Designing a minibinder against a BrnT family toxin

Target, a BrnT family toxin from Pseudomonadota: MQIEHDETKRLKTLQERGLDFARAGEIFDGTEWTWPDDRQDYDEPRFITFGFLDARLVALVWTERNGKCRIISMRKANDREQASYKRAMD

Starting binder, 80 residues: PPSVEEVAEEAAKRLEKEGLEKPKELFKERLSQMKNPTKKEIKRALIDVFFQGLVGGGFDDEAIEKMLDIRKEVKKKLLQ

Predicted structure:
């Protein structure tokens, strides 16, 4: 899977959250779960992926562009999401 | 043992009974896009709908518990 991203946003997220968009490909290791992001009517389809980066559950928002995975945002899953993920995937 | 179709219908009825109308609509919509959904596809559809509600879909703690109970029942009925 090829990853693309906005460089300014990558650096900001890395500085503020310690999470690097460039490492997003590591999350897609077969243990992840992806579902459609239907929180809004976006101009293009968006997806949310829960997966692990350095053993920490993260939420990745992305879209497909020209066969690439364009990273829109990446954040740590909160405590409620971590607990719910473990129970749902058990 | 219940058929795949019976388990899916029971799940939809349980979602409605618990007041989980949006999850019910999404679950039925995902299944309608499938011809003869398999056990795996039904389980996946329910998990996807759960995450849609969990992340930005407005689930409170009670909705989370109800959804997880329904998922557990469906998994149990389809796993046997």

The site on the target combines aromatic strand residues (Trp33, Trp35, Phe50), a helical stretch from Arg80 to Met89, and loop residues including Asp38 and Asp90. The binder meets it with helices 3 and 4 and the loop between them. All structures and binding effects here are computed rather than measured. Each variant edits the running best, initially the starting binder.

Variant 1. What do R44G, F50Y and R71K do together? Binder Arg44 touches target Trp33 and Thr34, binder Phe50 rests on target Ser84 and Ala88, and binder Arg71 hydrogen-bonds to the target backbone at Arg87, Ala88 and Asp90. Prediction: Computed affinity falls sharply, and no reliable pose emerges. Lost arginine contacts may contribute, but no single edit can be blamed.

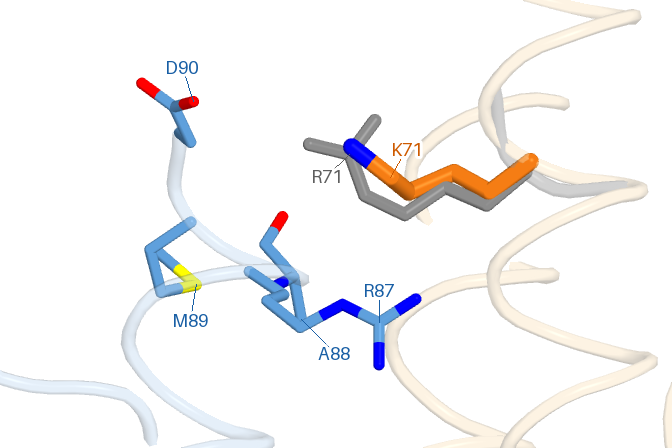
R71K overlaid on the earlier pose near target Arg87, Ala88 and Asp90, with the old side chain gray, the new one orange and target residues blue. In every panel, a dashed line is a polar contact in that particular model; the discussion ignores those that don't recur across predictions.

Variant 2. How does D48K fare? Asp48, in binder helix 3, hydrogen-bonds to target Trp33 and lies against Trp35. Prediction: The variant badly underperforms in silico, and its placement is uncertain. A long, positively charged side chain probably sits poorly at this spot beside the tryptophans.

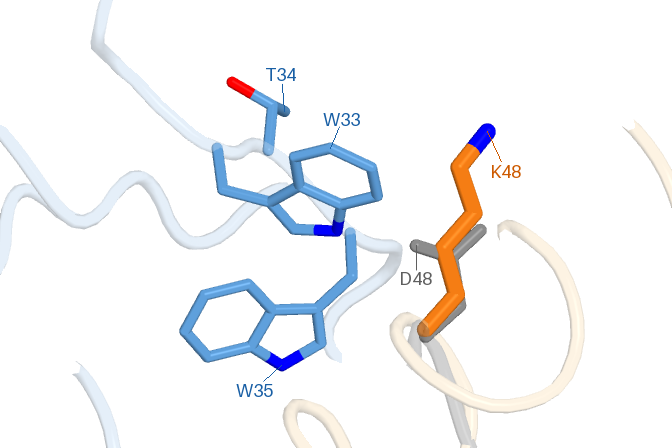
D48K overlaid on the earlier pose, beside target Trp33 and Trp35.

Variant 3. What follows from I47N, F51Y and D69E? Binder Ile47 touches target Trp33, while binder Phe51 nestles among target Trp33, Trp35, Phe50, Tyr85, Ala88 and Met89. Binder Asp69 has no steady partner. Prediction: Modelled affinity is far lower, with no dependable pose. Polar groups entering a hydrophobic patch are a plausible cause.

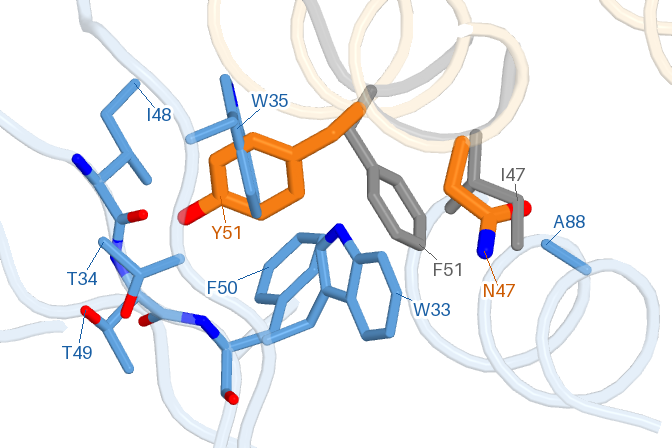
F51Y and I47N overlaid on the earlier pose, near target Trp33, Trp35 and Phe50.

Variant 4. What about F59D? Phe59, in the binder's loop, makes a backbone hydrogen bond with target Arg80. Prediction: The edit is expected to diminish binding greatly, and the complex is unresolved. A backbone bond does not explain this, though the loop may need a hydrophobic residue to hold its shape.

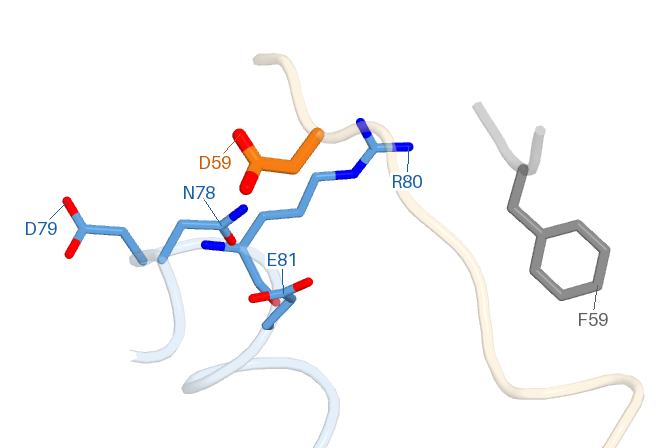
F59D overlaid on the earlier pose, near target Asp79, Arg80 and Glu81.

Variant 5. How do F59L and R71I fare together? Binder Phe59 has its backbone bond with target Arg80, and binder Arg71 bonds to target Arg87, Ala88 and Asp90. Prediction: Computed affinity rises, and both edits enter the running best. Leu59 keeps the backbone bond, while Ile71 only grazes target Ala88. Binder Lys75 now bonds to that alanine's backbone, and binder Ile47 reaches target Met89. These contacts may offset the lost arginine bonds, but neither edit can be credited alone.

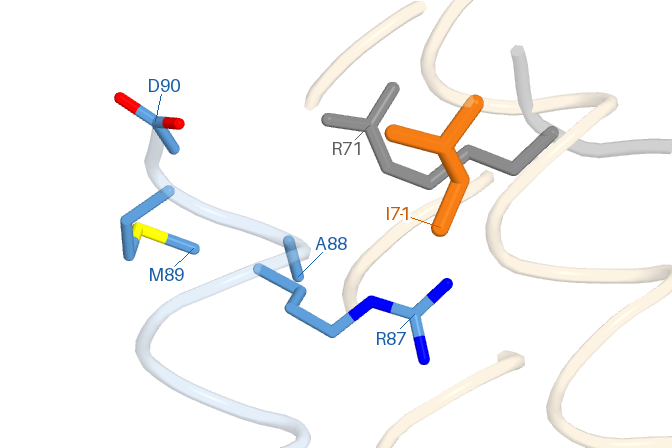
R71I beside target Arg87, Ala88 and Asp90.

Variant 6. What does I71Y do? Ile71, in binder helix 4, lightly brushes target Ala88. Prediction: Modelled affinity decreases steeply. Tyr71 makes no more contact than isoleucine, and target Ala88 loses binder Phe50 and Lys75 as partners while gaining Ile47. The bulky ring may shift the neighbouring packing.

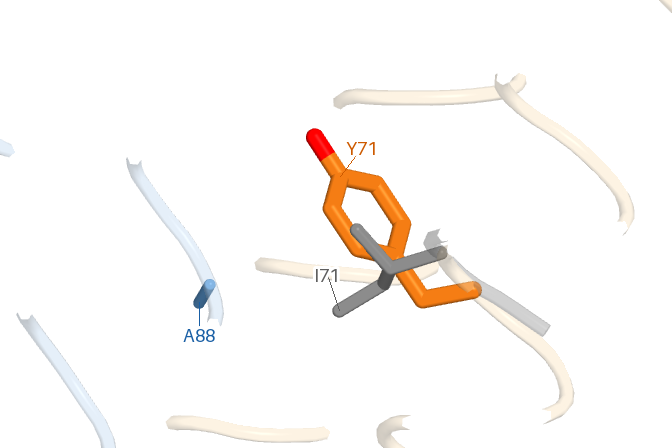
I71Y beside target Ala88.

Variant 7. What happens with R44Q and L68R? Binder Arg44 rests on target Trp33 and bonds to the Glu32 backbone, while binder Leu68 lies against target Arg87 and Ala88. Prediction: Computed affinity is much lower, and no trustworthy pose is found. Repulsion between the new Arg68 and target Arg87 is one possible reason.

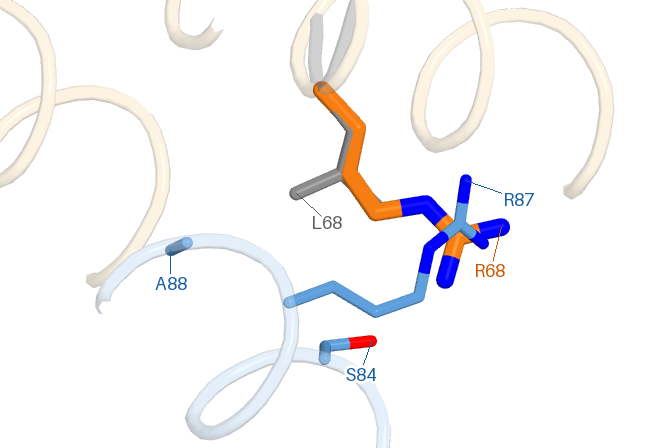
L68R overlaid on the earlier pose, near target Ser84, Arg87 and Ala88.

Variant 8. What is the effect of F51I and Q52F? Binder Phe51 spans the target's strands and helix, and binder Gln52 touches target Trp35 and hydrogen-bonds to Asp38. Prediction: The pair strongly underperforms in silico. Ile51 keeps target Trp33, Phe50 and Tyr85 but loses Trp35, Ala88 and Met89. Phe52 meets target Trp35, Ile48 and Phe50, while binder Arg44 and Ile47 leave target Trp33. A ring at position 52 apparently cannot replace the one at 51.

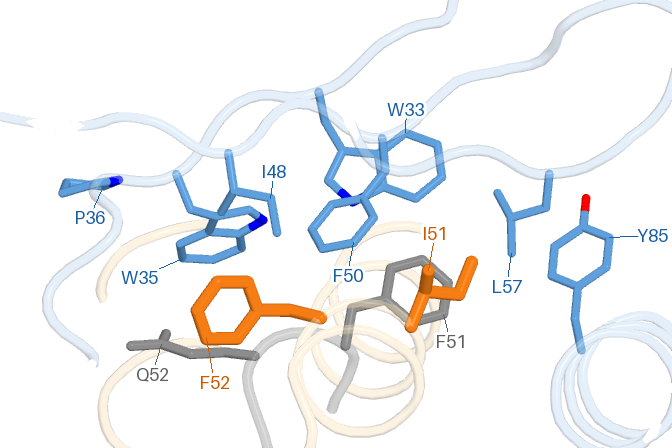
F51I and Q52F among target Trp33, Trp35, Ile48, Phe50 and Tyr85.

Variant 9. What comes of D48F and L54K? Binder Asp48 now only skims target Trp33, Thr34 and Trp35, and binder Leu54 sits against target Glu81 and Ser84. Prediction: Modelled affinity falls a long way, leaving the pose uncertain. The ring may be too bulky or the lysine costly to bury; the two effects cannot be separated.

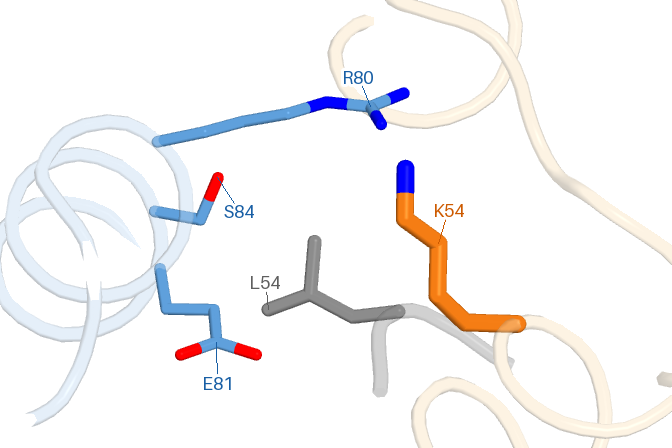
L54K overlaid on the earlier pose, near target Arg80, Glu81 and Ser84.

Variant 10. How does F51D fare alone? Binder Phe51 touches the target's aromatic cluster, plus Ala88 and Met89. Prediction: The edit is predicted to diminish binding severely, and no credible complex emerges. Aspartate probably leaves a cavity and puts a charge in nonpolar surroundings.

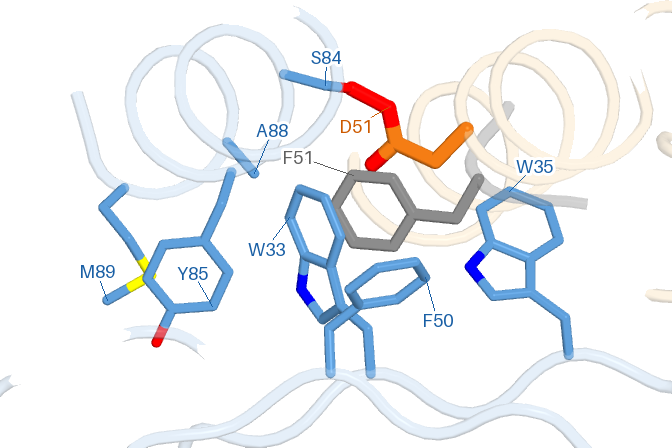
F51D among target Trp33, Trp35, Phe50 and Tyr85.

Variant 11. And F50N? Binder Phe50 covers Ser84 and Ala88 on the target helix. Prediction: Computed affinity decreases greatly, with no settled pose. These small target residues likely offer a shallow surface that a phenyl ring covers better than a short amide.

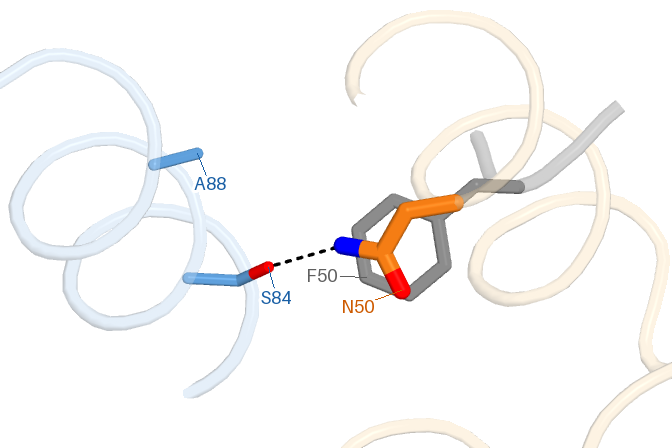
F50N beside target Ser84 and Ala88.

Variant 12. What do I47L, F50Y and I71A do? Binder Ile47 touches target Trp33 and Met89, binder Phe50 covers target Ser84 and Ala88, and binder Ile71 grazes that alanine. Prediction: Modelled affinity is far lower. Leu47 retains only Trp33, Tyr50 stays on Ala88 and bonds to the Ser84 backbone, and Ala71 makes no lasting contact. Binder Gln52 and Lys75 lose hydrogen bonds, so several small shifts may add up.

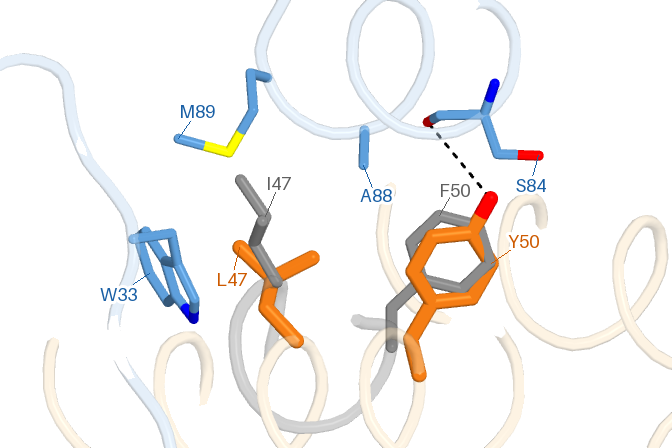
I47L and F50Y near target Trp33, Ser84, Ala88 and Met89.

Variant 13. What about F50H, Q52M and D61E? Binder Phe50 lies on target Ser84 and Ala88, binder Gln52 bonds to target Asp38, and binder Asp61 forms a salt bridge with target Arg80. Prediction: The variant underperforms in silico. His50 hydrogen-bonds to Ser84, Met52 makes only glancing contacts, and Glu61 keeps the bridge. The new bond may not repay the lost packing and Asp38 bond.

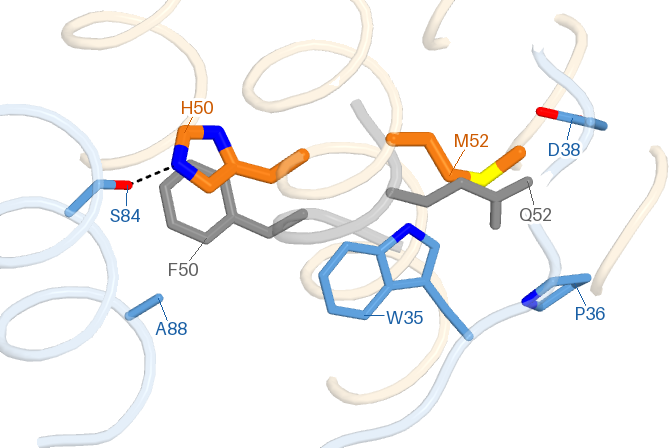
Q52M and F50H near target Trp35, Asp38, Ser84 and Ala88.

Variant 14. How do V55I, E65K and L68D fare? Binder Val55 touches target Trp35 and Phe50. Binder Glu65 forms a salt bridge with target Arg87, which binder Leu68 also leans on. Prediction: Computed affinity falls heavily, and the binder cannot be placed reliably. Reversing the bridging charge and removing leucine's packing could both contribute, as could crowding at position 55.

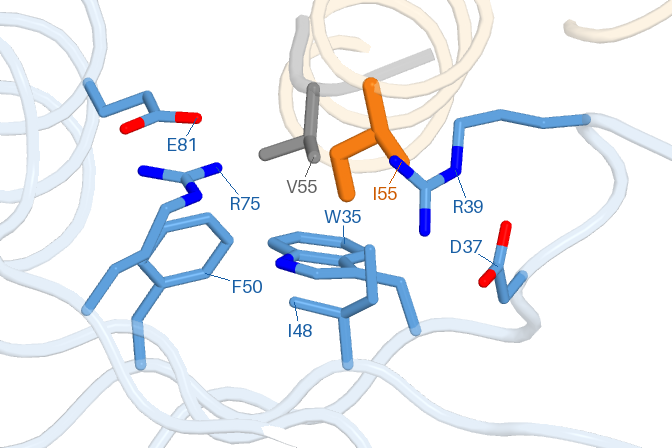
V55I near target Trp35, Ile48 and Phe50.

Variant 15. What does V55K do alone? Binder Val55 sits against the rings of target Trp35 and Phe50. Prediction: Expected affinity is much lower, without a well-defined pose. This spot probably suits a compact nonpolar group better than a long, charged one.

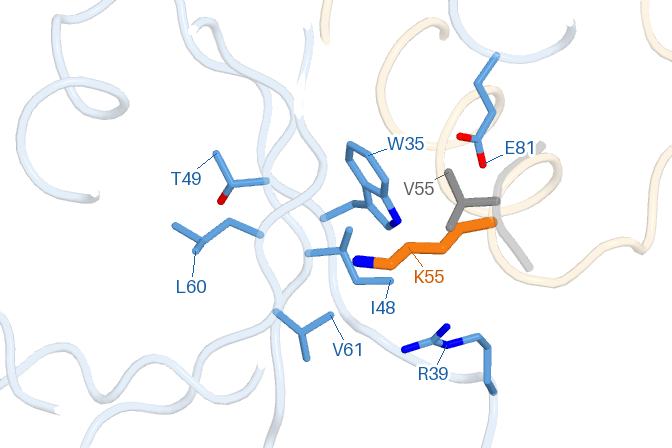
V55K overlaid on the earlier pose, near target Trp35, Arg39 and Ile48.

Variant 16. What follows from R44Y? Binder Arg44 lies on target Trp33 and bonds to the Glu32 backbone. Prediction: The edit is predicted to boost binding and joins the running best. Tyr44 keeps only the Trp33 contact. Binder Asp48 gains hydrogen bonds with target Trp35 and binder Ile47 reaches target Ala88, though binder Gln52 loses target Asp38. Ring-to-ring packing may seat helix 3 more favorably.

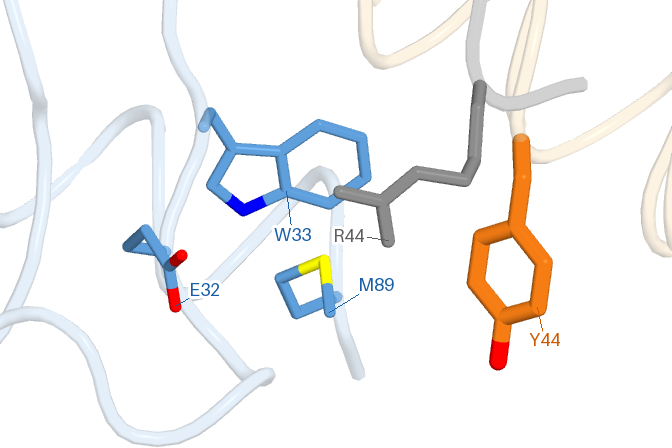
R44Y near target Glu32, Trp33 and Met89.

Variant 17. What happens with K40E, Y44R and D48L? Binder Lys40 has no steady target contact, binder Tyr44 and Asp48 both touch target Trp33, and Asp48 also bonds to target Trp35. Prediction: Modelled affinity increases, and all three edits are carried forward. Glu40 stays off the interface, the restored Arg44 rests on Trp33, and Leu48 lies against both tryptophans. Leucine's hydrophobic fit is the likeliest reason, though no variant isolates it.

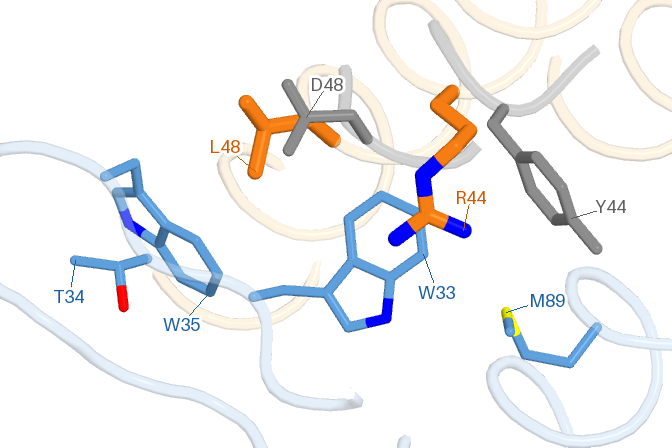
D48L and Y44R near target Trp33, Thr34 and Trp35.

The overall best is variant 17, which differs from the start by K40E, D48L, F59L and R71I and has far higher predicted affinity.

Final binder: PPSVEEVAEEAAKRLEKEGLEKPKELFKERLSQMKNPTKEEIKRALILVFFQGLVGGGLDDEAIEKMLDIIKEVKKKLLQ

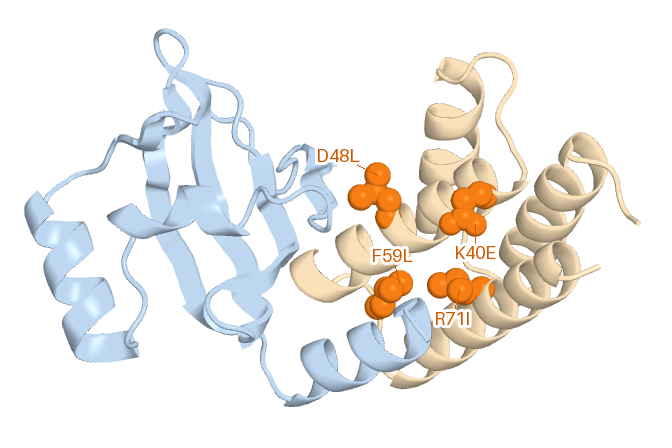
The whole final complex, with the target pale blue, the binder pale orange and side chains that differ from the start as orange spheres.

What does this target want from a binder? The predictions favor a hydrophobic face on helix 3, centred on Phe51 between the target's strands and helix. Binder Ile47, Leu48 and Val55 supply aliphatic packing against the target's tryptophans, while binder Phe50 and Leu54 cover the helix around target Ser84. Binder position 44 accepts arginine or tyrosine against target Trp33, with tyrosine ahead in the one direct comparison.

Beyond that face, the favored design has leucine at loop position 59, pairs binder Asp61 and Glu65 with target Arg80 and Arg87, and sets binder Ile64 and Leu68 against those same arginines. Binder Lys75 bonds to the target backbone at the helix end.

The clearest things to avoid in the binder, from single edits, are lysine at 48 or 55, aspartate at 51 or 59, asparagine at 50 and tyrosine at 71. Combined edits also suggest, less directly, avoiding charge at 54 or 68 and other replacements for the phenylalanines at 50 and 51.